# Side-chain replacements in a nanobody against RecX

The starting design is a 114-residue nanobody modelled with CDR1 and CDR2 against the helices and adjoining loops of the bacterial regulatory protein RecX. All structures and binding effects here are computed, not measured.

Target sequence: MNDREYALRKARLMAEKGWGNFPIRLALMDLKIPEGLVDDALNRVSKEFGEEERITMLLEKRKGLEREKMIRFLTGRGFAFEKIFEILGGVDS

Starting design: QVQLVESGGGLVQAGGSLRLSCAASGSFVVYFGRGWYRQAPGKQRELVAAINPLDKIKYADSVKGRFTLSRDNAKNTVYLQMNSLKPEDTAVYYCNVGRKGNYWGQGTQVTVSS

Folding the sequences together gives this model.
Amino acid sequence: MNDREYALRKARLMAEKGWGNFPIRLALMDLKIPEGLVDDALNRVSKEFGEEERITMLLEKRKGLEREKMIRFLTGRGFAFEKIFEILGGVDS
Amino acid sequence: QVQLVESGGGLVQAGGSLRLSCAASGSFVVYFGRGWYRQAPGKQRELVAAINPLDKIKYADSVKGRFTLSRDNAKNTVYLQMNSLKPEDTAVYYCNVGRKGNYWGQGTQVTVSS
Repeated sequence: MNDREYALRKARLMAEKGWGNFPIRLALMDLKIPEGLVDDALNRVSKEFGEEERITMLLEKRKGLEREKMIRFLTGRGFAFEKIFEILGGVDS
Repeated sequence: QVQLVESGGGLVQAGGSLRLSCAASGSFVVYFGRGWYRQAPGKQRELVAAINPLDKIKYADSVKGRFTLSRDNAKNTVYLQMNSLKPEDTAVYYCNVGRKGNYWGQGTQVTVSS
């Protein structure tokens, strides 16, 4: 399996488990995958299963957490506050 | 699915007060931000006050110091206390759950006479 195929497979698995793009990038960089292939894998995974869709999946899987604990859980998965609040709202853009 | 019930609108003299309520129901509503918007005839809907998921509150400049937004988490209800009302505050007031009006109430009329 070449680096391109391995990077994409790893990124897909992490996205399916609900990781944000930043932790996925770090994991691929720790595996010494070339920056161009890291970017390609993240771009493809983002089109397949974007961060908004991953956050929505996690809201369903972890429903019942208190609001503050849910926000901490999502930030712990590497999603930025801006992305989280795009979904949860409460302020006009 | 989210349902919203607005109440508290009506007719009031300038300088008076009203308190709007918006009760929400739904499985994820506790995680969403909440807000009040208003629309006067011939105008676009505008933000009045909103509270984000971390309880940070934003007010339109035209209502700062006069309106107060609060939340009752146990009832999934937000309140808009409107004091020192002016004829310019006359509008249909809509509550909202989620970003960019994903869920809206039916609207409640507030009319302020001089």

Numbering is sequential along each chain, not by an antibody scheme. CDR1 runs from target L59 and E60, past the K63–E66 loop, to L88. CDR2 covers target I71, F85 and V91, and CDR3 reaches E86. Each mutant is made from and compared with the current lead, initially this design.

## Y31->S

Binder Y31 in CDR1 hydrogen-bonds to the backbone of target G64 and L65 and rests against L65, R67 and M70. If Y31->S were made, binding would probably be severely compromised. The mutant has no reliable pose. Serine keeps a hydroxyl but likely lacks the reach and surface of the ring.

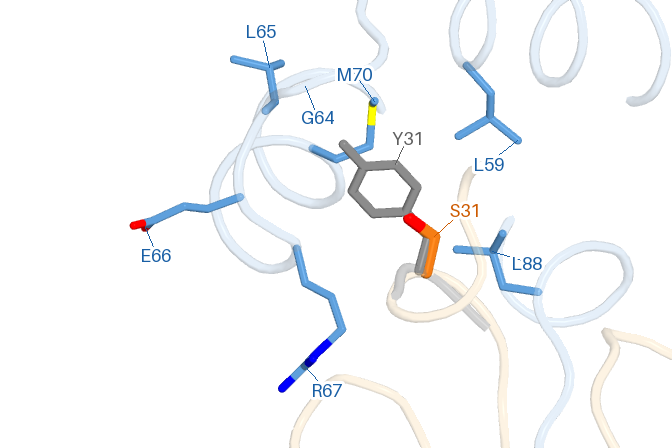
Y31->S laid onto the earlier pose near target G64, L65, R67 and M70, with the old side chain gray, the new one orange and target residues blue. These views use one predicted model apiece and draw its polar contacts as dashes; the text counts only contacts that most of the models share.

## V30->R

Binder V30 in CDR1 hydrogen-bonds through its backbone to target R67. Against the target, V30->R makes for a worse predicted binder. Its placement is uncertain, and repulsion from target R67 and K63 is a possible cause.

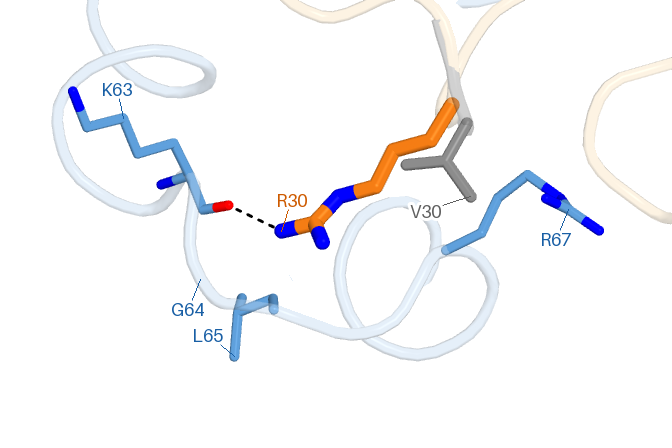
V30->R beside target K63 and R67.

## G33->S

Binder G33 in CDR1 forms a main-chain hydrogen bond with the backbone of target L88. The G33->S substitution sharply reduces predicted affinity. No dependable complex emerges, perhaps because this close approach favors glycine's small size and flexibility.

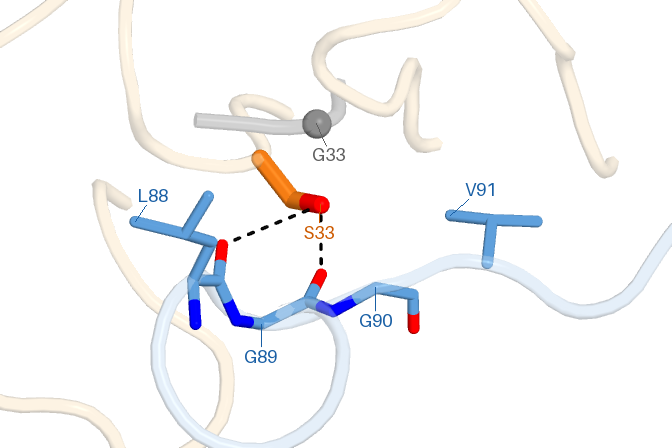
G33->S beside target L88, G89 and G90.

## Y31->Q/R99->K

This mutant replaces binder Y31, which meets the target loop at G64 and L65, and CDR3 residue R99, which lies against target E86. If both replacements were made, binding would probably be much weaker. The pose is unresolved. Losing the tyrosine ring could suffice, but the two effects are not separated.

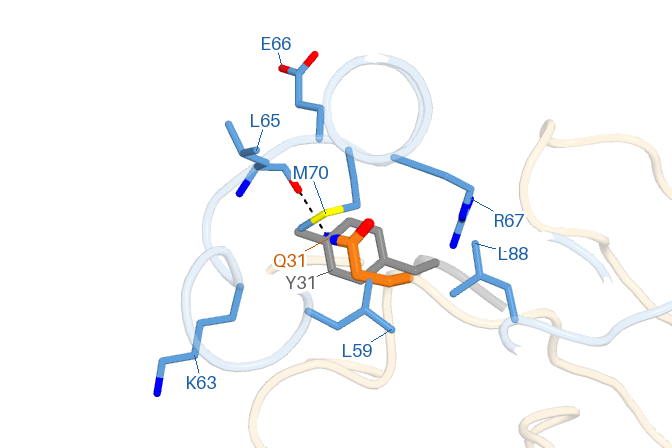
Y31->Q beside target L65, R67 and M70.

## V30->D/G98->D

Binder V30 bonds to target R67, while G98 in CDR3 only grazes target L88 and G89. The pair V30->D/G98->D makes for a far worse predicted binder. The model cannot place it with confidence. Burying a carboxylate is costly, but neither aspartate can be singled out.

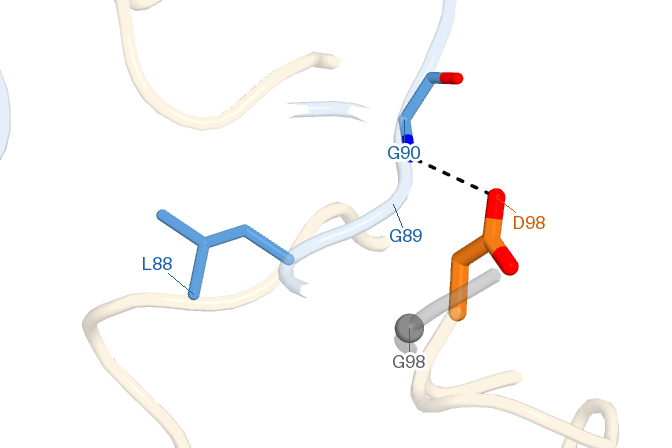
G98->D beside target L88, G89 and G90.

## N52->L

Binder N52 in CDR2 makes marginal contact with target F85 and G89–V91. The N52->L substitution greatly reduces predicted affinity. No settled pose results, and a bulkier, nonpolar group may fit poorly against this loop's exposed backbone.

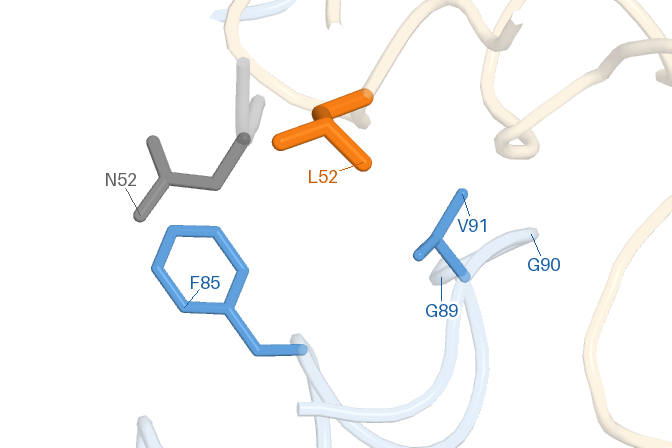
N52->L beside target F85 and G89–V91.

## F32->K

Binder F32 in CDR1 lies against target L88. If F32->K were made, binding would probably be compromised. The binding mode becomes uncertain, plausibly because a charged lysine is a poor partner for leucine.

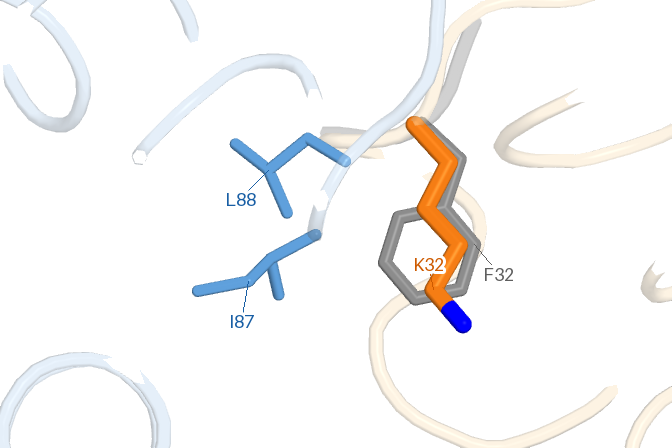
F32->K beside target I87 and L88.

## Y31->I

Binder Y31 supplies both hydrogen bonding and packing around target L65. Against the target, Y31->I makes for a much poorer predicted binder, without a trustworthy pose. Together with serine, isoleucine suggests that neither a hydroxyl nor hydrophobicity alone replaces tyrosine.

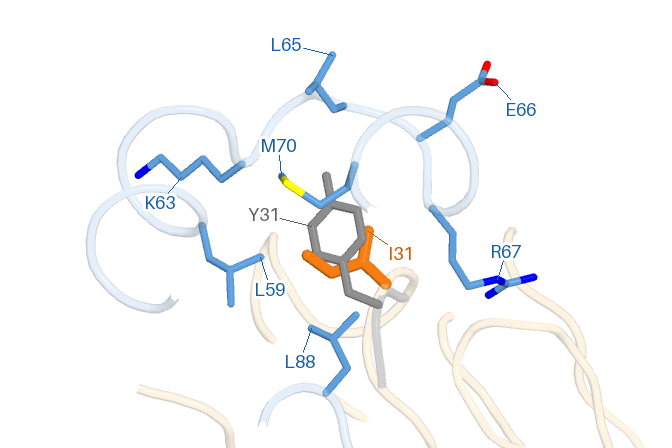
Y31->I beside target L65, R67 and M70.

## F28->Q

Binder F28 in CDR1 covers target L59, E60 and K63. The F28->Q substitution is roughly neutral for predicted affinity. Glutamine keeps the L59 contact and hydrogen-bonds to E60, and binder F32 also reaches L59. The V30 bond to target R67 and the R99 contact with target E86 disappear, so gains and losses may cancel.

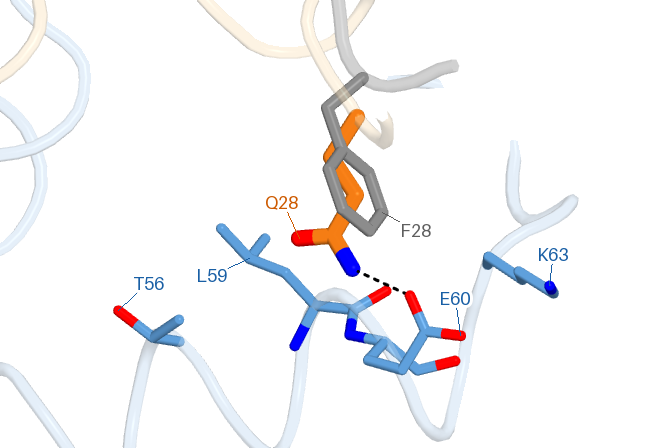
F28->Q beside target L59, E60 and K63.

## R34->Y

Binder R34 in CDR1 only brushes target G90. If R34->Y were made, binding would probably be greatly improved. The tyrosine is just as peripheral, and binder Y31 gains contact with target L88. These contacts do not explain so large a gain, which may reflect better support for the binder's loop. This mutant becomes the current lead.

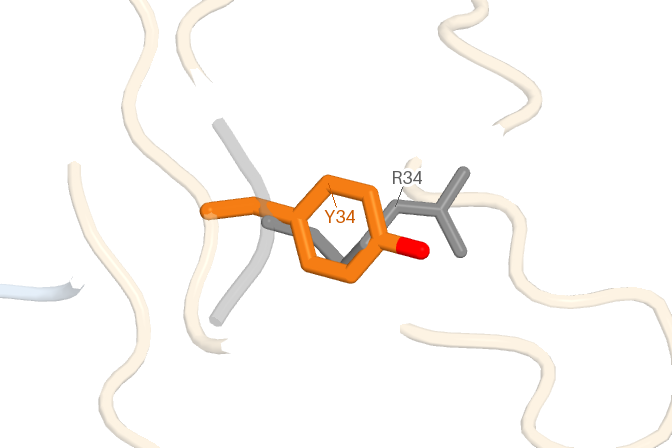
R34->Y, with no target residue close enough to be drawn.

## N52->R

In the current lead, binder N52 rests on target G90. Against the target, N52->R makes for a worse predicted binder. Arginine reaches target F85 and V91, but binder L54 leaves target F81 and binder K100 leaves target E52. As with leucine, added bulk may disturb the fit.

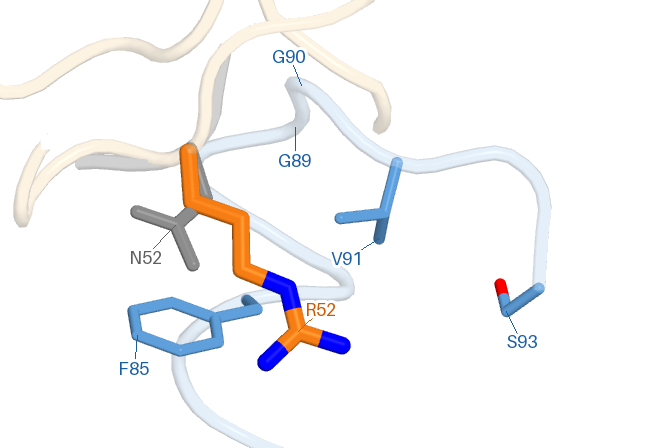
N52->R beside target F85, G90 and V91.

## F28->H

Binder F28 now contacts target L59 and E60. The F28->H substitution leaves predicted affinity about unchanged. Histidine keeps both contacts and hydrogen-bonds to the side chain and backbone of E60. Binder Y31 trades target L88 for L59, and binder L54 trades target F81 for E68. As with glutamine, polar bonding here seems to bring no net benefit.

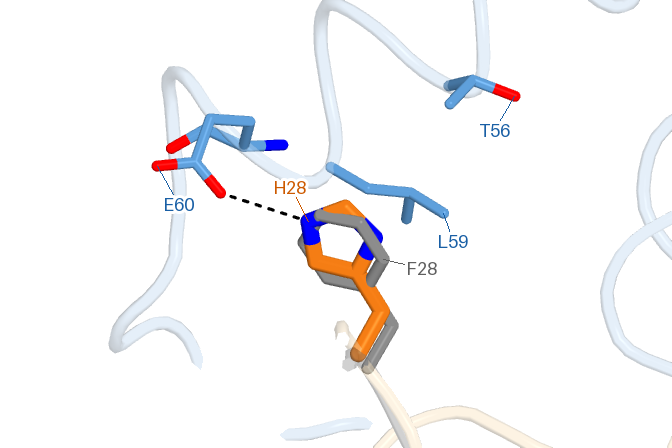
F28->H beside target T56, L59 and E60.

## D55->Y

Binder D55 in CDR2 forms a salt bridge with target R67. If D55->Y were made, binding would probably be weakened. Tyrosine hydrogen-bonds to R67, while binder P53 exchanges its backbone bond to that arginine for packing. The lost charge pairing is a likely cause.

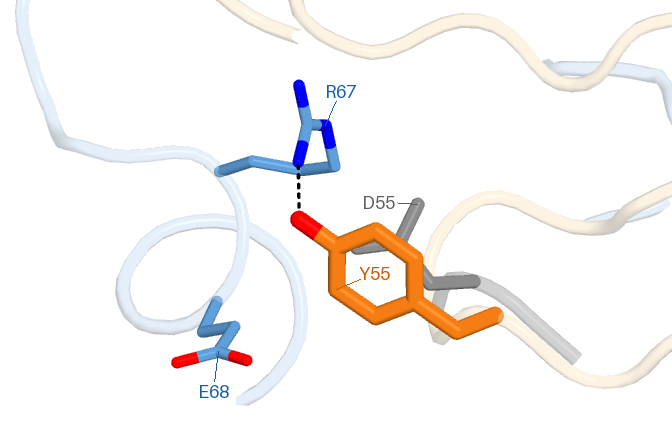
D55->Y beside target R67 and E68.

## F28->I

Binder F28 sits on the target helix at L59 and E60. Against the target, F28->I makes for a better predicted binder. Isoleucine holds both contacts, and binder S27 gains hydrogen bonds to target E60 and K63. Binder Y31 shifts from target L88 to L59, and contacts with target F81 and E52 lapse. A compact, branched side chain may seat the loop better. The current lead now carries R34->Y/F28->I.

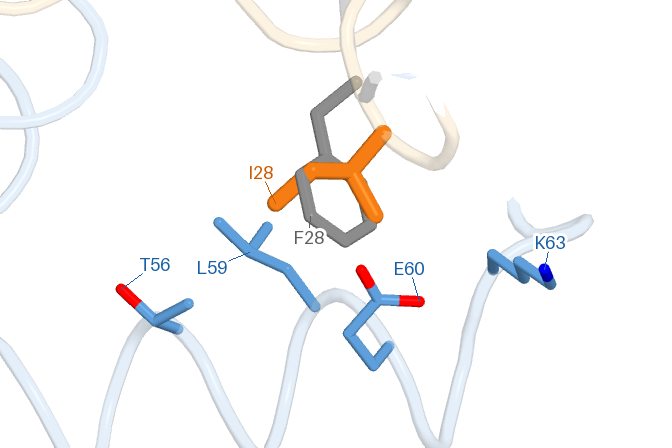
F28->I beside target L59, E60 and K63.

## G33->Q

Binder G33 pairs with the backbone of target L88. The G33->Q substitution reduces predicted affinity. Glutamine preserves that bond, touches target G89 and hydrogen-bonds to the G90 backbone, but binder A50 loses contact with G90. A side chain can thus be accommodated, though apparently at a cost.

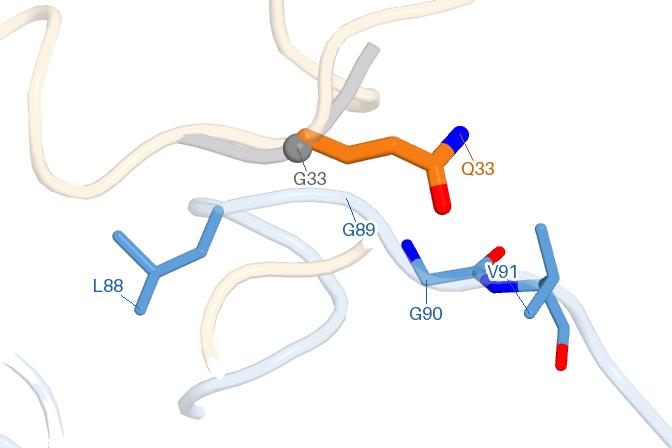
G33->Q beside target L88, G89 and G90.

## V30->Y/N52->S

Binder V30 bonds through its backbone to target R67, and binder N52 skims target F85, G89 and G90. If V30->Y/N52->S were made, binding would probably be improved. Y30 keeps the bond and lies against R67, as binder L54 now does, while S52 meets target D92. An aromatic ring suits arginine and serine may relieve crowding, but neither can be credited alone. Both enter the current lead.

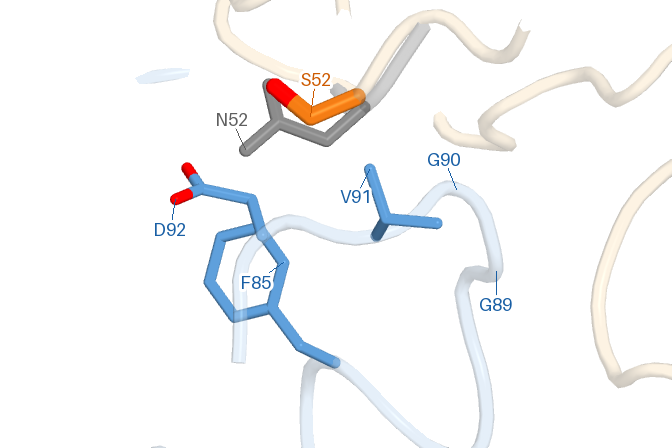
N52->S beside target F85, G90 and D92.

## G33->D

Binder G33 still forms its backbone bond with target L88. Against the target, G33->D makes for a far worse predicted binder. No credible pose remains. Serine, glutamine and aspartate all fall short, suggesting that this site favors having no side chain.

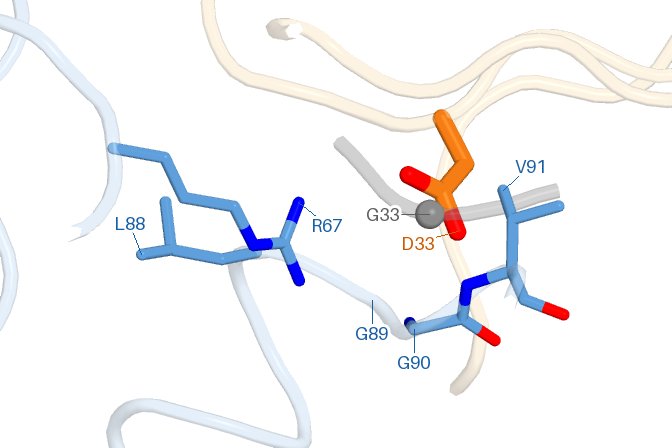
G33->D beside target L88–V91.

## N102->R

Binder N102 in CDR3 lies at the fringe of target E52. The N102->R substitution is essentially neutral for predicted affinity. Arginine forms no lasting target contact, so it probably stays in solvent despite the nearby opposite charge.

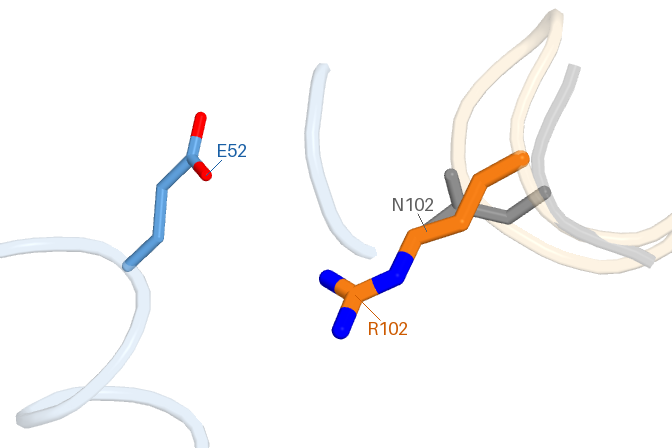
N102->R near target E52.

## P53->I

Binder P53 in CDR2 nestles against target F85 and L88. If P53->I were made, binding would probably be impaired. Isoleucine keeps those contacts and adds target R67 and I71. The wider contact does not explain the decline, but proline's rigidity may help shape the loop.

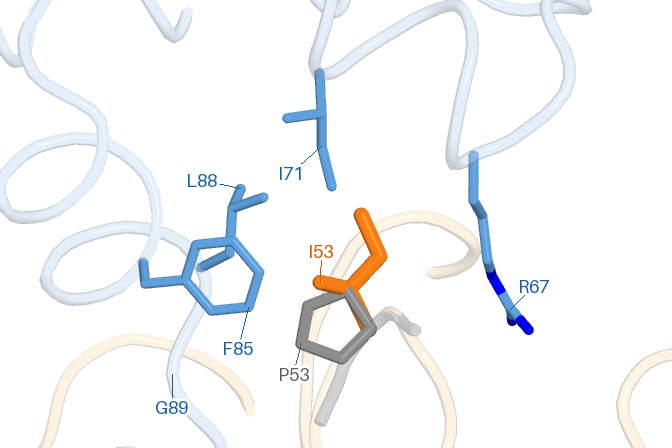
P53->I beside target R67, I71, F85 and L88.

## The final design

The best design carries F28->I/V30->Y/R34->Y/N52->S. It has a confidently modelled interface and is predicted to bind far better than the start.

Final design: QVQLVESGGGLVQAGGSLRLSCAASGSIVYYFGYGWYRQAPGKQRELVAAISPLDKIKYADSVKGRFTLSRDNAKNTVYLQMNSLKPEDTAVYYCNVGRKGNYWGQGTQVTVSS

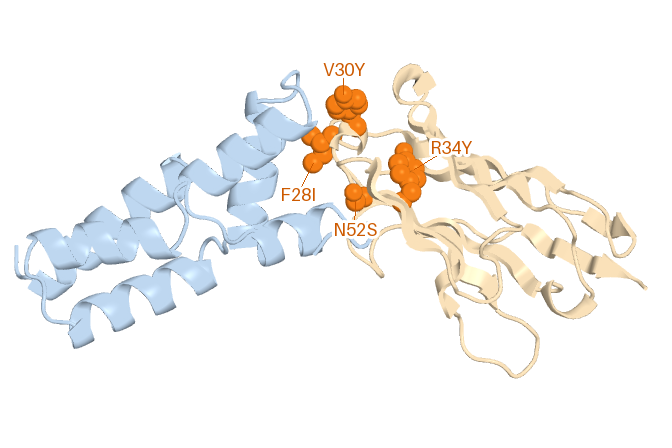
The final complex, with the target pale blue, the binder pale orange and side chains that differ from the start as orange spheres.

## What the predictions favor against RecX

CDR1 carries much of the modelled interface. The predictions favor binder Y31 for bonding to the target loop at G64 and L65 while covering M70, and hydrophobic F32 and unsubstituted G33 against target L88. Binder position 28 tolerates polar groups but does best with isoleucine on target L59 and E60. Tyrosine is favored at binder position 34, although it has little direct contact.

In CDR2, rigid P53 and nonpolar L54 cover the target patch formed by I71, F85 and L88. Aromatic Y30 in CDR1 and small S52 are favored as a pair. Aspartate is preferred to tyrosine at binder position 55, although its salt bridge to target R67 does not appear in the final model. At the edges, binder K56 pairs with target D92, and binder R99 with target E52 and E86.

The predictions argue against removing the ring of binder Y31, adding a side chain at 33, enlarging 52, or placing a positive charge at 30 or 32. Extra contacts alone are a poor guide, since several mutants gain them with no improvement in predicted binding.